Designing a minibinder against a pyridoxamine 5'-phosphate oxidase family protein

The target is a pyridoxamine 5'-phosphate oxidase family protein from Puniceicoccales.

Target sequence: MSKLSEEVLTAVEKTIPMGVATADVQGRPNLVYVSLIKAIDSDTLVVGDCAFSKTKANLAENPVMSALVMNPDTKRAFQIKCRAEEVTEGERFESVAAWAQSLWPNVPLRAAYYLHVEEVFAGAERIA

Starting binder: SERPLYIIDLTRENLAENHGVDADDLDAVQAKLEPLVRALSGSMPNDPDYQFRLVFEPTPEGVRITHYVRDLNQ

Computed backbone of the complex, before any changes:
């Protein structure tokens, strides 16, 4: 079913740059800001990889990402836990690459990560 | 040594339509876009593998952003 409510979708849209966390298989976390990220439907985000370093290494061995967003209207924060799917060619890649080019001309996209939402938390409460 | 990673040429139309900033207000362009450009790499400031520096310059068509990096593995 839909994982991202309208309140959470607004939080995703308004939280740019967005803090995202990955971890290696030993659980060592990495936390960075990303700006090339959006929801494409109520169950999926996409994030563009222009020059990821530690994030890319973590996703290659442990394809999970957590994003932290805040709705500026309701003042509520949400953690969105995702499984990442790396896409480097084809129509799904080209769709993200075209969007990335519209924002940042001449910055090549190396990969698109389709982030399949698995859980959403508002504080300690699982809301999806 | 230091080399450009990205050279991003934004037109007035791109800045207004996609980023909501006036190209003639370079300080506003820099304040709004600098954190977004830094986030394109998905790295923290002072990443030990790279050193980042951004330069914003007016151009006839809008604004140029040059993202310099120093490759510490060279």
């Amino acid at each position: 079913m839909s994982k991202l409510s309208e309140e959470v979708l607004t939080a995703v849209e308004k939280t740019i740059p967005m803090g995202v966390a990955t971890a290696d298989v030993q659980g060592r976390p990495n936390l960075v800001y990303v700006s090339l990220i959006k929801a494409i439907d109520s169950d999926t985000l996409v994030v563009g990889d222009c020059a990821f370093s530690k994030t890319k290494a973590n996703l290659a061995e442990n394809p999970v990402m957590s994003a932290l967003v805040m709705n500026p209207d309701t003042k509520r924060a949400f953690q969105i836990k995702c499984r990442a799917e790396e896409v480097t060619e084809g129509e799904r890649f080209e769709s993200v690459a075209a969007w990335a080019q519209s924002l940042w001309p001449n910055v090549p996209l190396r990969a698109a990560y389709y982030l399949h939402v698995e859980e959403v938390f508002a504080g300690a409460e699982r809301i999806a | 040594s230091e080399r450009p990673l990205y050279i991003i040429d934004l037109t007035r139309e791109n800045l207004a339509e996609n980023h909501g900033v006036d190209a003639d207000d370079l300080d506003a362009v820099q304040a709004k876009l600098e954190p977004l450009v830094r986030a394109l790499s998905g790295s923290m400031p002072n990443d030990p593998d790279y050193q980042f520096r951004l330069v914003f310059e007016p151009t006839p068509e809008g604004v140029r952003i040059t993202h310099y990096v120093r490759d510490l593995n060279q």

All structures and outcomes here are computed predictions, not laboratory measurements.

The binder's Asn18, in helix 1, hydrogen bonds to the backbone of target Ser102. True or false: N18D changes predicted binding very little?

Result: False; predicted binding deteriorates, and the variant has no reliable pose. Aspartate adds a charge and cannot donate a hydrogen bond, which may be what this backbone needs.

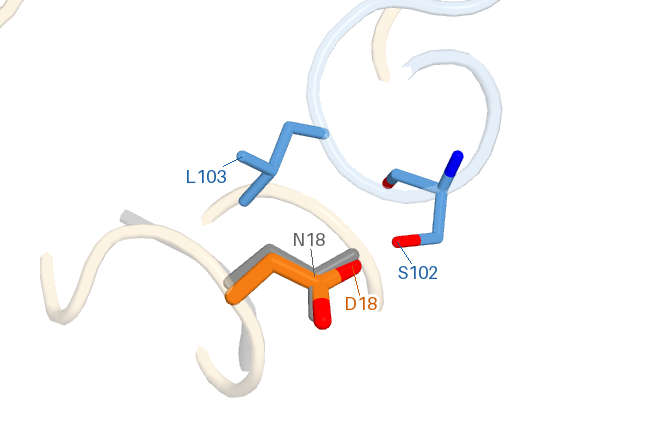
N18D near target Ser102 and Leu103, with the old side chain gray, the new one orange and target residues blue. Here and below, any dashes link polar atoms that lie close in one sampled model; the text follows the consensus of the predictions, so the two can differ.

Binder Gly42, in a loop, grazes target Val32, Tyr33, Val34, Phe52 and Thr55. Is a colleague right to expect G42S to bind more poorly than the best design so far?

Result: No, predicted binding is comparable. Ser42 grazes only Val32 and Tyr33, while binder Ser43 gains contact with Phe52. A small side chain seems tolerable, but the mutation is not kept.

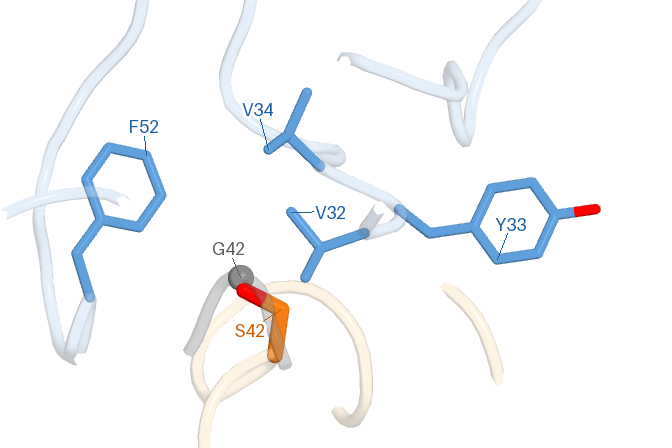
G42S near target Val32, Tyr33, Val34 and Phe52.

Binder Leu36, in helix 2, nestles against target Ile16, Pro17, Ser35 and Trp104, and its backbone hydrogen bonds to Ser35. Suppose L36F is introduced: what happens to binding?

Result: It would probably weaken, and no trustworthy pose emerges. A rigid ring may fit poorly in the space leucine fills.

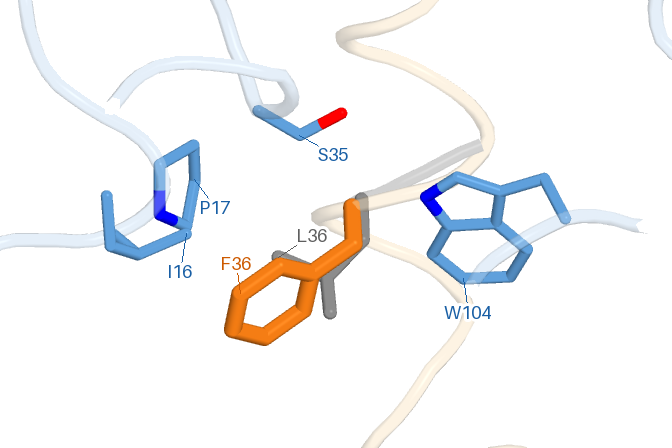
L36F near target Ile16, Pro17, Ser35 and Trp104.

In binder strand 1, Tyr6 rests on target Val107, and Ile8 on Trp104 and Val107. Would Y6K/I8K be preferred for engaging the target?

Result: No, the best design so far is predicted to bind far better. The variant's placement is uncertain. Two charges against a hydrophobic loop are probably costly, though their effects cannot be separated.

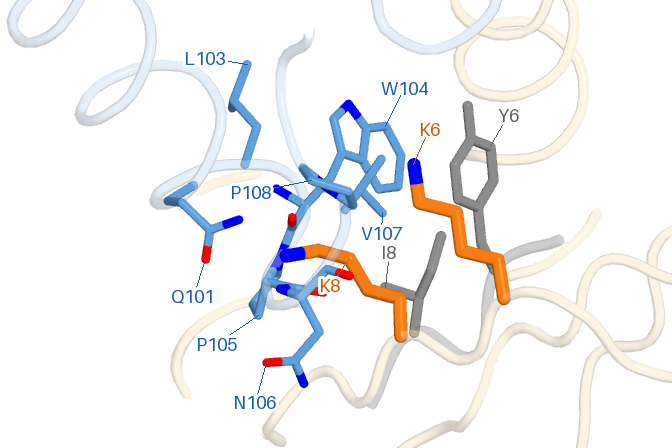
Y6K/I8K, laid onto the earlier design's pose, near target Trp104, Pro105 and Val107.

Alongside binder Leu36 in helix 2, Val37 touches target Trp104, and Ala39 meets Tyr33, Val34 and Ser35. Could L36S/V37F/A39S weaken the interaction?

Result: Yes, it likely does, and the model finds no dependable pose. Losing leucine's hydrophobic bulk is one plausible cause among the three changes.

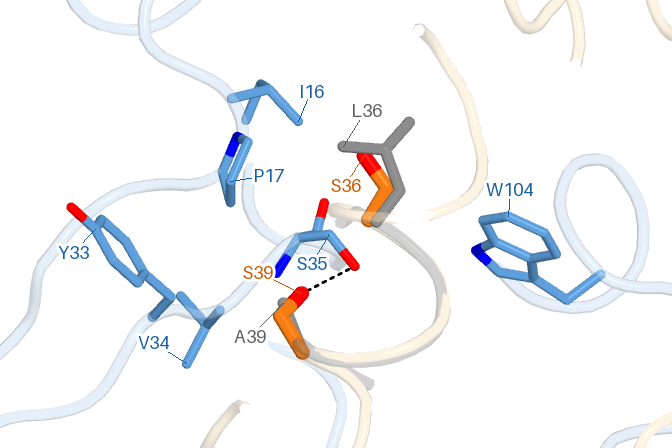
A39S and L36S near target Ile16, Tyr33, Ser35 and Trp104.

Binder Leu33, in helix 2, leans on target Trp104, and the binder's loop residue Met44 on Val32. What is L33W/M44V likely to do to binding?

Result: Likely diminish it greatly, leaving the pose unresolved. Tryptophan may crowd Trp104, although the shorter valine could also contribute.

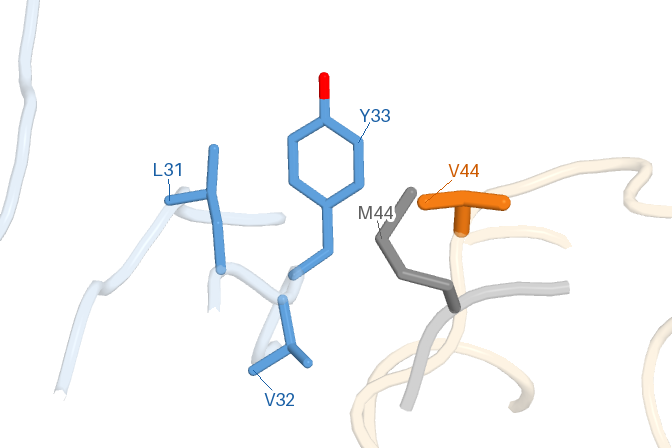
M44V near target Leu31, Val32 and Tyr33.

Binder Tyr6 touches target Val107, while Ser41, in helix 2, brushes Ala51, Phe52 and Ser53. True or false: Y6W/S41A leaves predicted binding nearly unchanged?

Result: False; predicted binding improves, making this the best design so far. Trp6 reaches Cys50 and Ala51 as well as Val107, and Ala41 settles against Ala51. Broader nonpolar contact may explain the pair's gain.

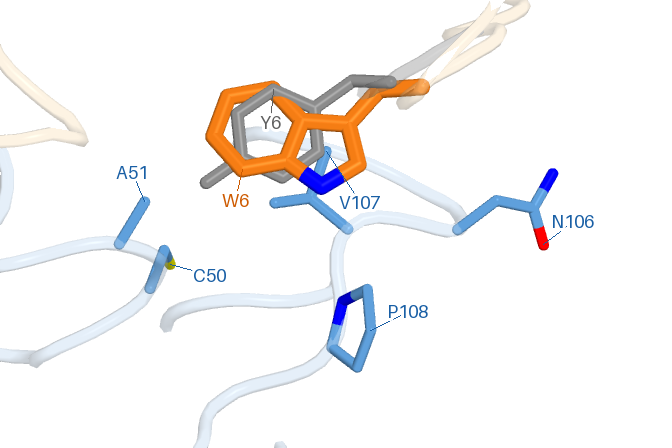
Y6W near target Cys50, Ala51 and Val107.

Binder His19, in helix 1, contacts target Leu103 and Trp104 and hydrogen bonds to the Leu103 backbone. Is it true that H19F should bind more poorly than the best design so far?

Result: No, it is predicted to bind more strongly and is carried forward. Phe19 gives up the hydrogen bond but stays against Trp104, and binder Asn18 now touches Leu103. A nonpolar ring apparently suits this spot better than a polar one.

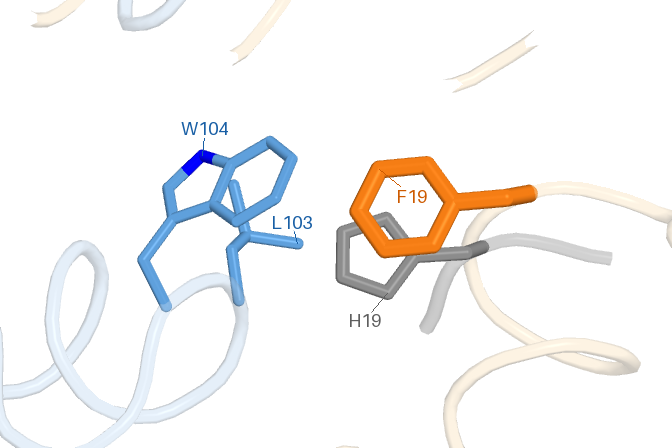
H19F near target Leu103 and Trp104.

Binder Trp6 covers target Cys50, Ala51 and Val107, Leu10 in strand 1 touches Pro105, and Leu36 lies against Ile16, Pro17, Ser35 and Trp104. Suppose W6M/L10F/L36W is introduced: what follows?

Result: Binding would probably weaken sharply, and no convincing pose appears. Overfilling position 36 would echo L36F, but the other mutations may share the blame.

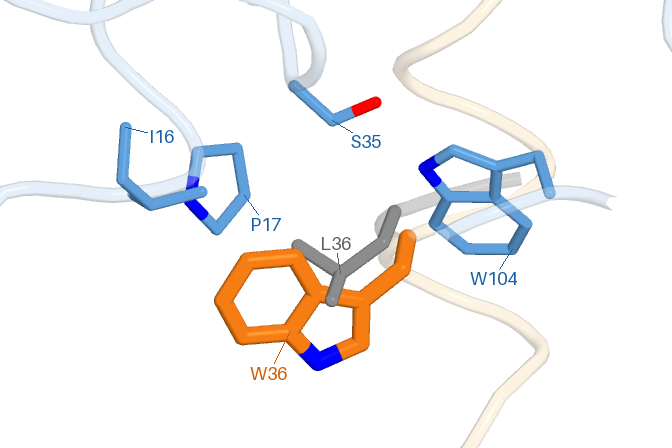
L36W near target Ile16, Pro17, Ser35 and Trp104.

Binder Leu33 and Leu40, in helix 2, both press on target Trp104, which Ile65 in strand 3 only skims. Leu40 also meets the target's own Leu36. Would L33H/L40F/I65F be preferred?

Result: No, the best design so far is expected to bind far better. The variant cannot be placed reliably. Three new rings around Trp104 may disrupt a close aliphatic fit.

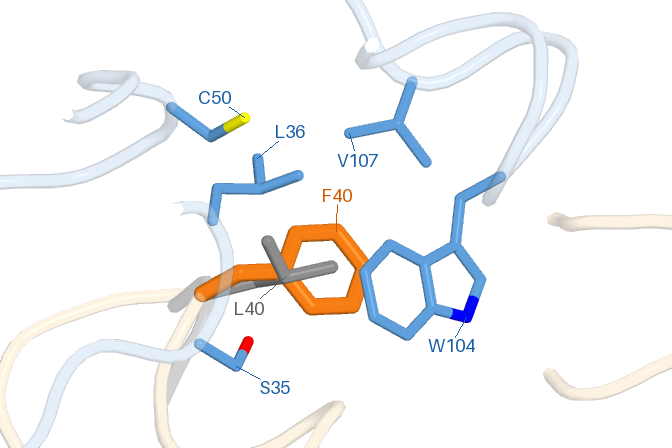
L40F near target Ser35, Leu36, Cys50, Trp104 and Val107.

Binder Ala39 sits against target Tyr33, Val34 and Ser35, Met44 now just grazes Tyr33, and His67 in strand 3 has no lasting target contact. Could A39G/M44S/H67Y weaken the interaction?

Result: Unlikely; it should strengthen it, and this becomes the best design so far. The backbones of Gly39 and binder Leu40 now hydrogen bond to Ser35, Gly39 through the target's backbone. Binder Asp47 gains a salt bridge with Lys54, while binder Leu36 loses Pro17. Ser44 only brushes Val32, and Tyr67 makes no steady contact. Removing the methyl at 39 may let the helix approach more closely, but no mutation is tested alone.

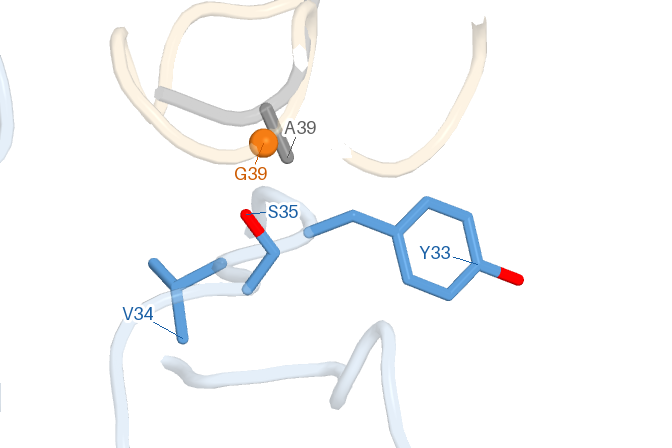
A39G near target Tyr33, Val34 and Ser35.

Binder Leu5, in strand 1, skims target Ala51, and Leu33 touches Trp104. Besides its bond to Ser35, binder Leu40 contacts target Leu36, Trp104 and Val107. What is L5V/L33I/L40S likely to do?

Result: Likely diminish binding severely, with no credible pose. Serine may leave a hydrophobic gap at 40, and isoleucine's branching may unsettle the helix.

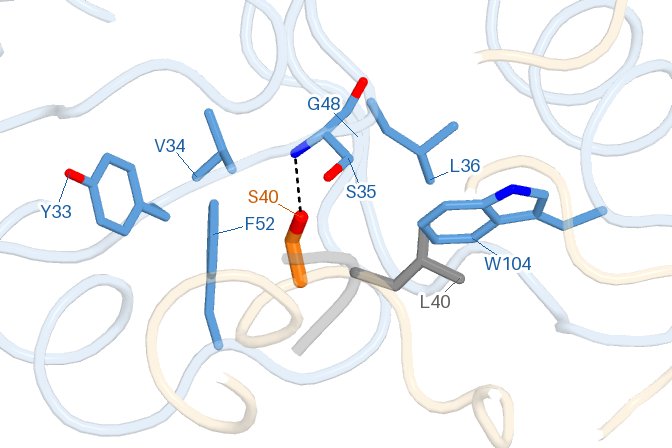
L40S near target Ser35, Leu36, Phe52 and Trp104.

Binder Phe19 rests on target Trp104, while Asn14 in helix 1 and Gln30 in helix 2 have no persistent target contact in the current design. True or false: N14Q/F19Y/Q30K hardly changes predicted binding?

Result: False; predicted binding deteriorates, and Phe19 stays. Tyr19 keeps Trp104 and hydrogen bonds to the Leu103 backbone, Gln14 grazes Ser102 and Pro105, and Lys30 makes no steady contact. Binder Asn18 loses its bond to Ser102. That loss, or renewed polarity at 19, may be the cost.

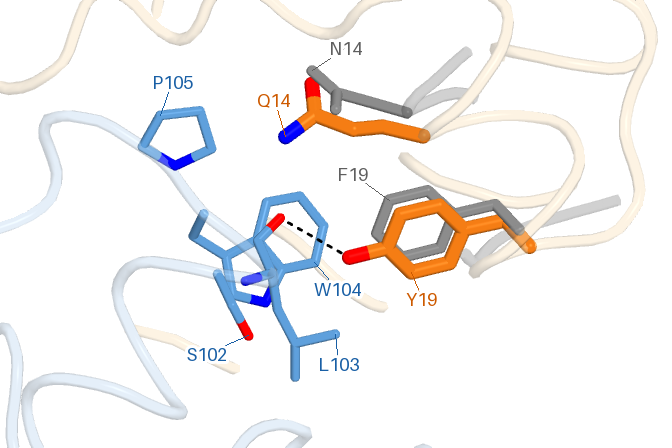
F19Y and N14Q near target Ser102, Leu103, Trp104 and Pro105.

Binder Leu33 lies on target Trp104, and Gly42 lightly touches Val32, Tyr33, Val34, Phe52 and Thr55. Is a colleague right to expect poorer binding from L33F/G42E?

Result: Yes, predicted binding is much poorer. Phe33 still meets Trp104, and Glu42 makes extensive contacts, including hydrogen bonds to Asn30 and Thr55 and a salt bridge with Lys54. Helix 1 gains contacts too. However, binder Leu36 no longer rests against Ser35, and Leu40 loses both its Ser35 bond and its contact with target Leu36. The larger side chains may displace helix 2.

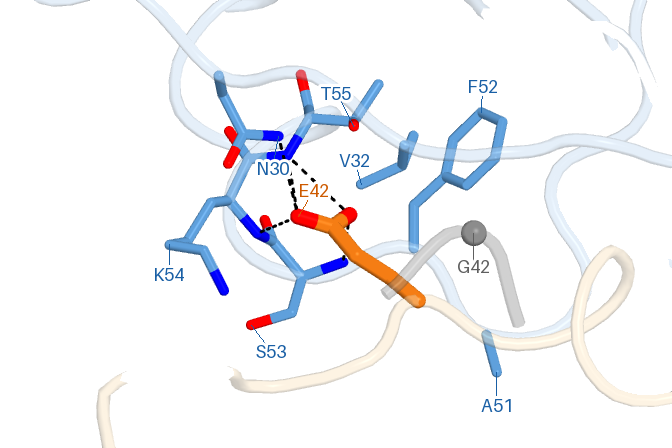
G42E near target Asn30, Val32, Phe52, Lys54 and Thr55.

Binder Leu10 touches target Pro105, Leu33 touches Trp104, and Leu40 bonds to Ser35 while contacting target Leu36, Trp104 and Val107. Suppose L10Q/L33A/L40F is introduced: what happens?

Result: Binding would probably weaken greatly. Gln10 trades Pro105 for a hydrogen bond to the Leu103 backbone, and Ala33 still touches Trp104. Phe40 keeps the hydrophobic partners, adds Cys50, and bonds through its backbone to Ala51 instead of Ser35. Binder Asn14 and Phe19 gain contacts with Leu103, but the Asn18 bond to Ser102 and the Gly39 bond to Ser35 vanish. The interface seems to shift into a poorer fit.

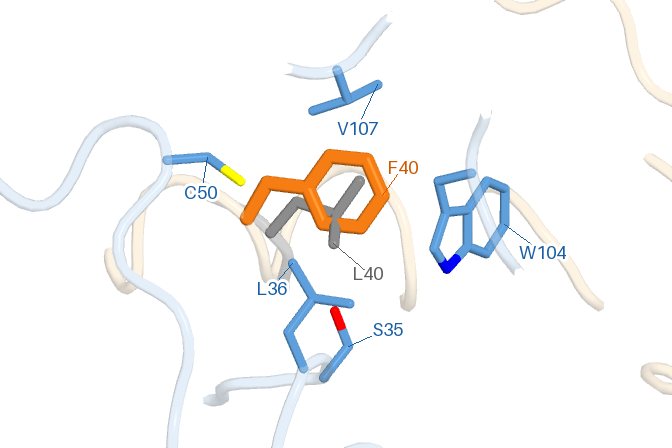
L40F near target Ser35, Leu36, Cys50, Trp104 and Val107.

Binder Trp6 spans target Cys50, Ala51 and Val107. Would W6F be preferred over the best design so far?

Result: No, the tryptophan version is predicted to bind better. Phe6 keeps Cys50 and Val107 but misses Ala51, and binder Leu40 loses Val107. This single mutation suggests that the larger ring fills the site more fully.

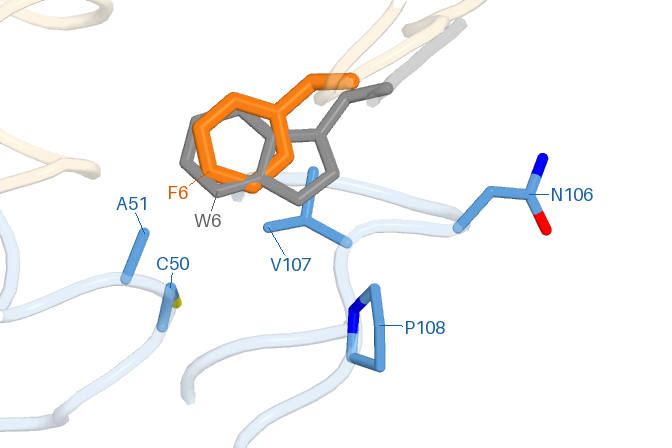
W6F near target Cys50, Ala51 and Val107.

The best design overall carries Y6W/H19F/A39G/S41A/M44S/H67Y. It has a confidently modelled interface and is predicted to bind far better than the starting binder.

Final binder: SERPLWIIDLTRENLAENFGVDADDLDAVQAKLEPLVRGLAGSSPNDPDYQFRLVFEPTPEGVRITYYVRDLNQ

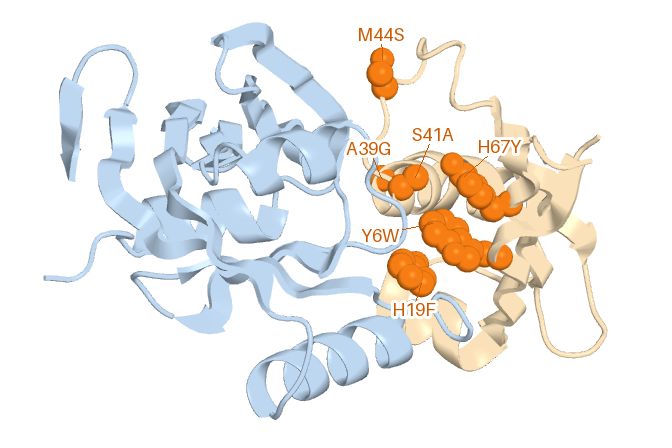
The final complex, with the target pale blue, the binder pale orange and side chains that differ from the start as orange spheres.

The predictions favor a hydrophobic cradle around target Trp104, built from binder Ile8, Phe19, Leu33, Leu36, Val37 and Leu40, with Leu10 on Pro105. They favor tryptophan at binder position 6 to span Cys50, Ala51 and Val107, and neutral Asn18 to bond with the Ser102 backbone. Small residues at 39 and 41 accompany backbone hydrogen bonds to Ser35 and Phe52, and binder Asp47 pairs with Lys54, though these features are not tested separately.

The predictions disfavor charge at binder position 18 or at 6 and 8 together, and polar rings at 19. Every variant replacing binder Leu33, Leu36 or Leu40 fares worse, although only L36F is tested alone. New contacts are best avoided when they cost the modelled fit against Ser35 or the bond to Ser102.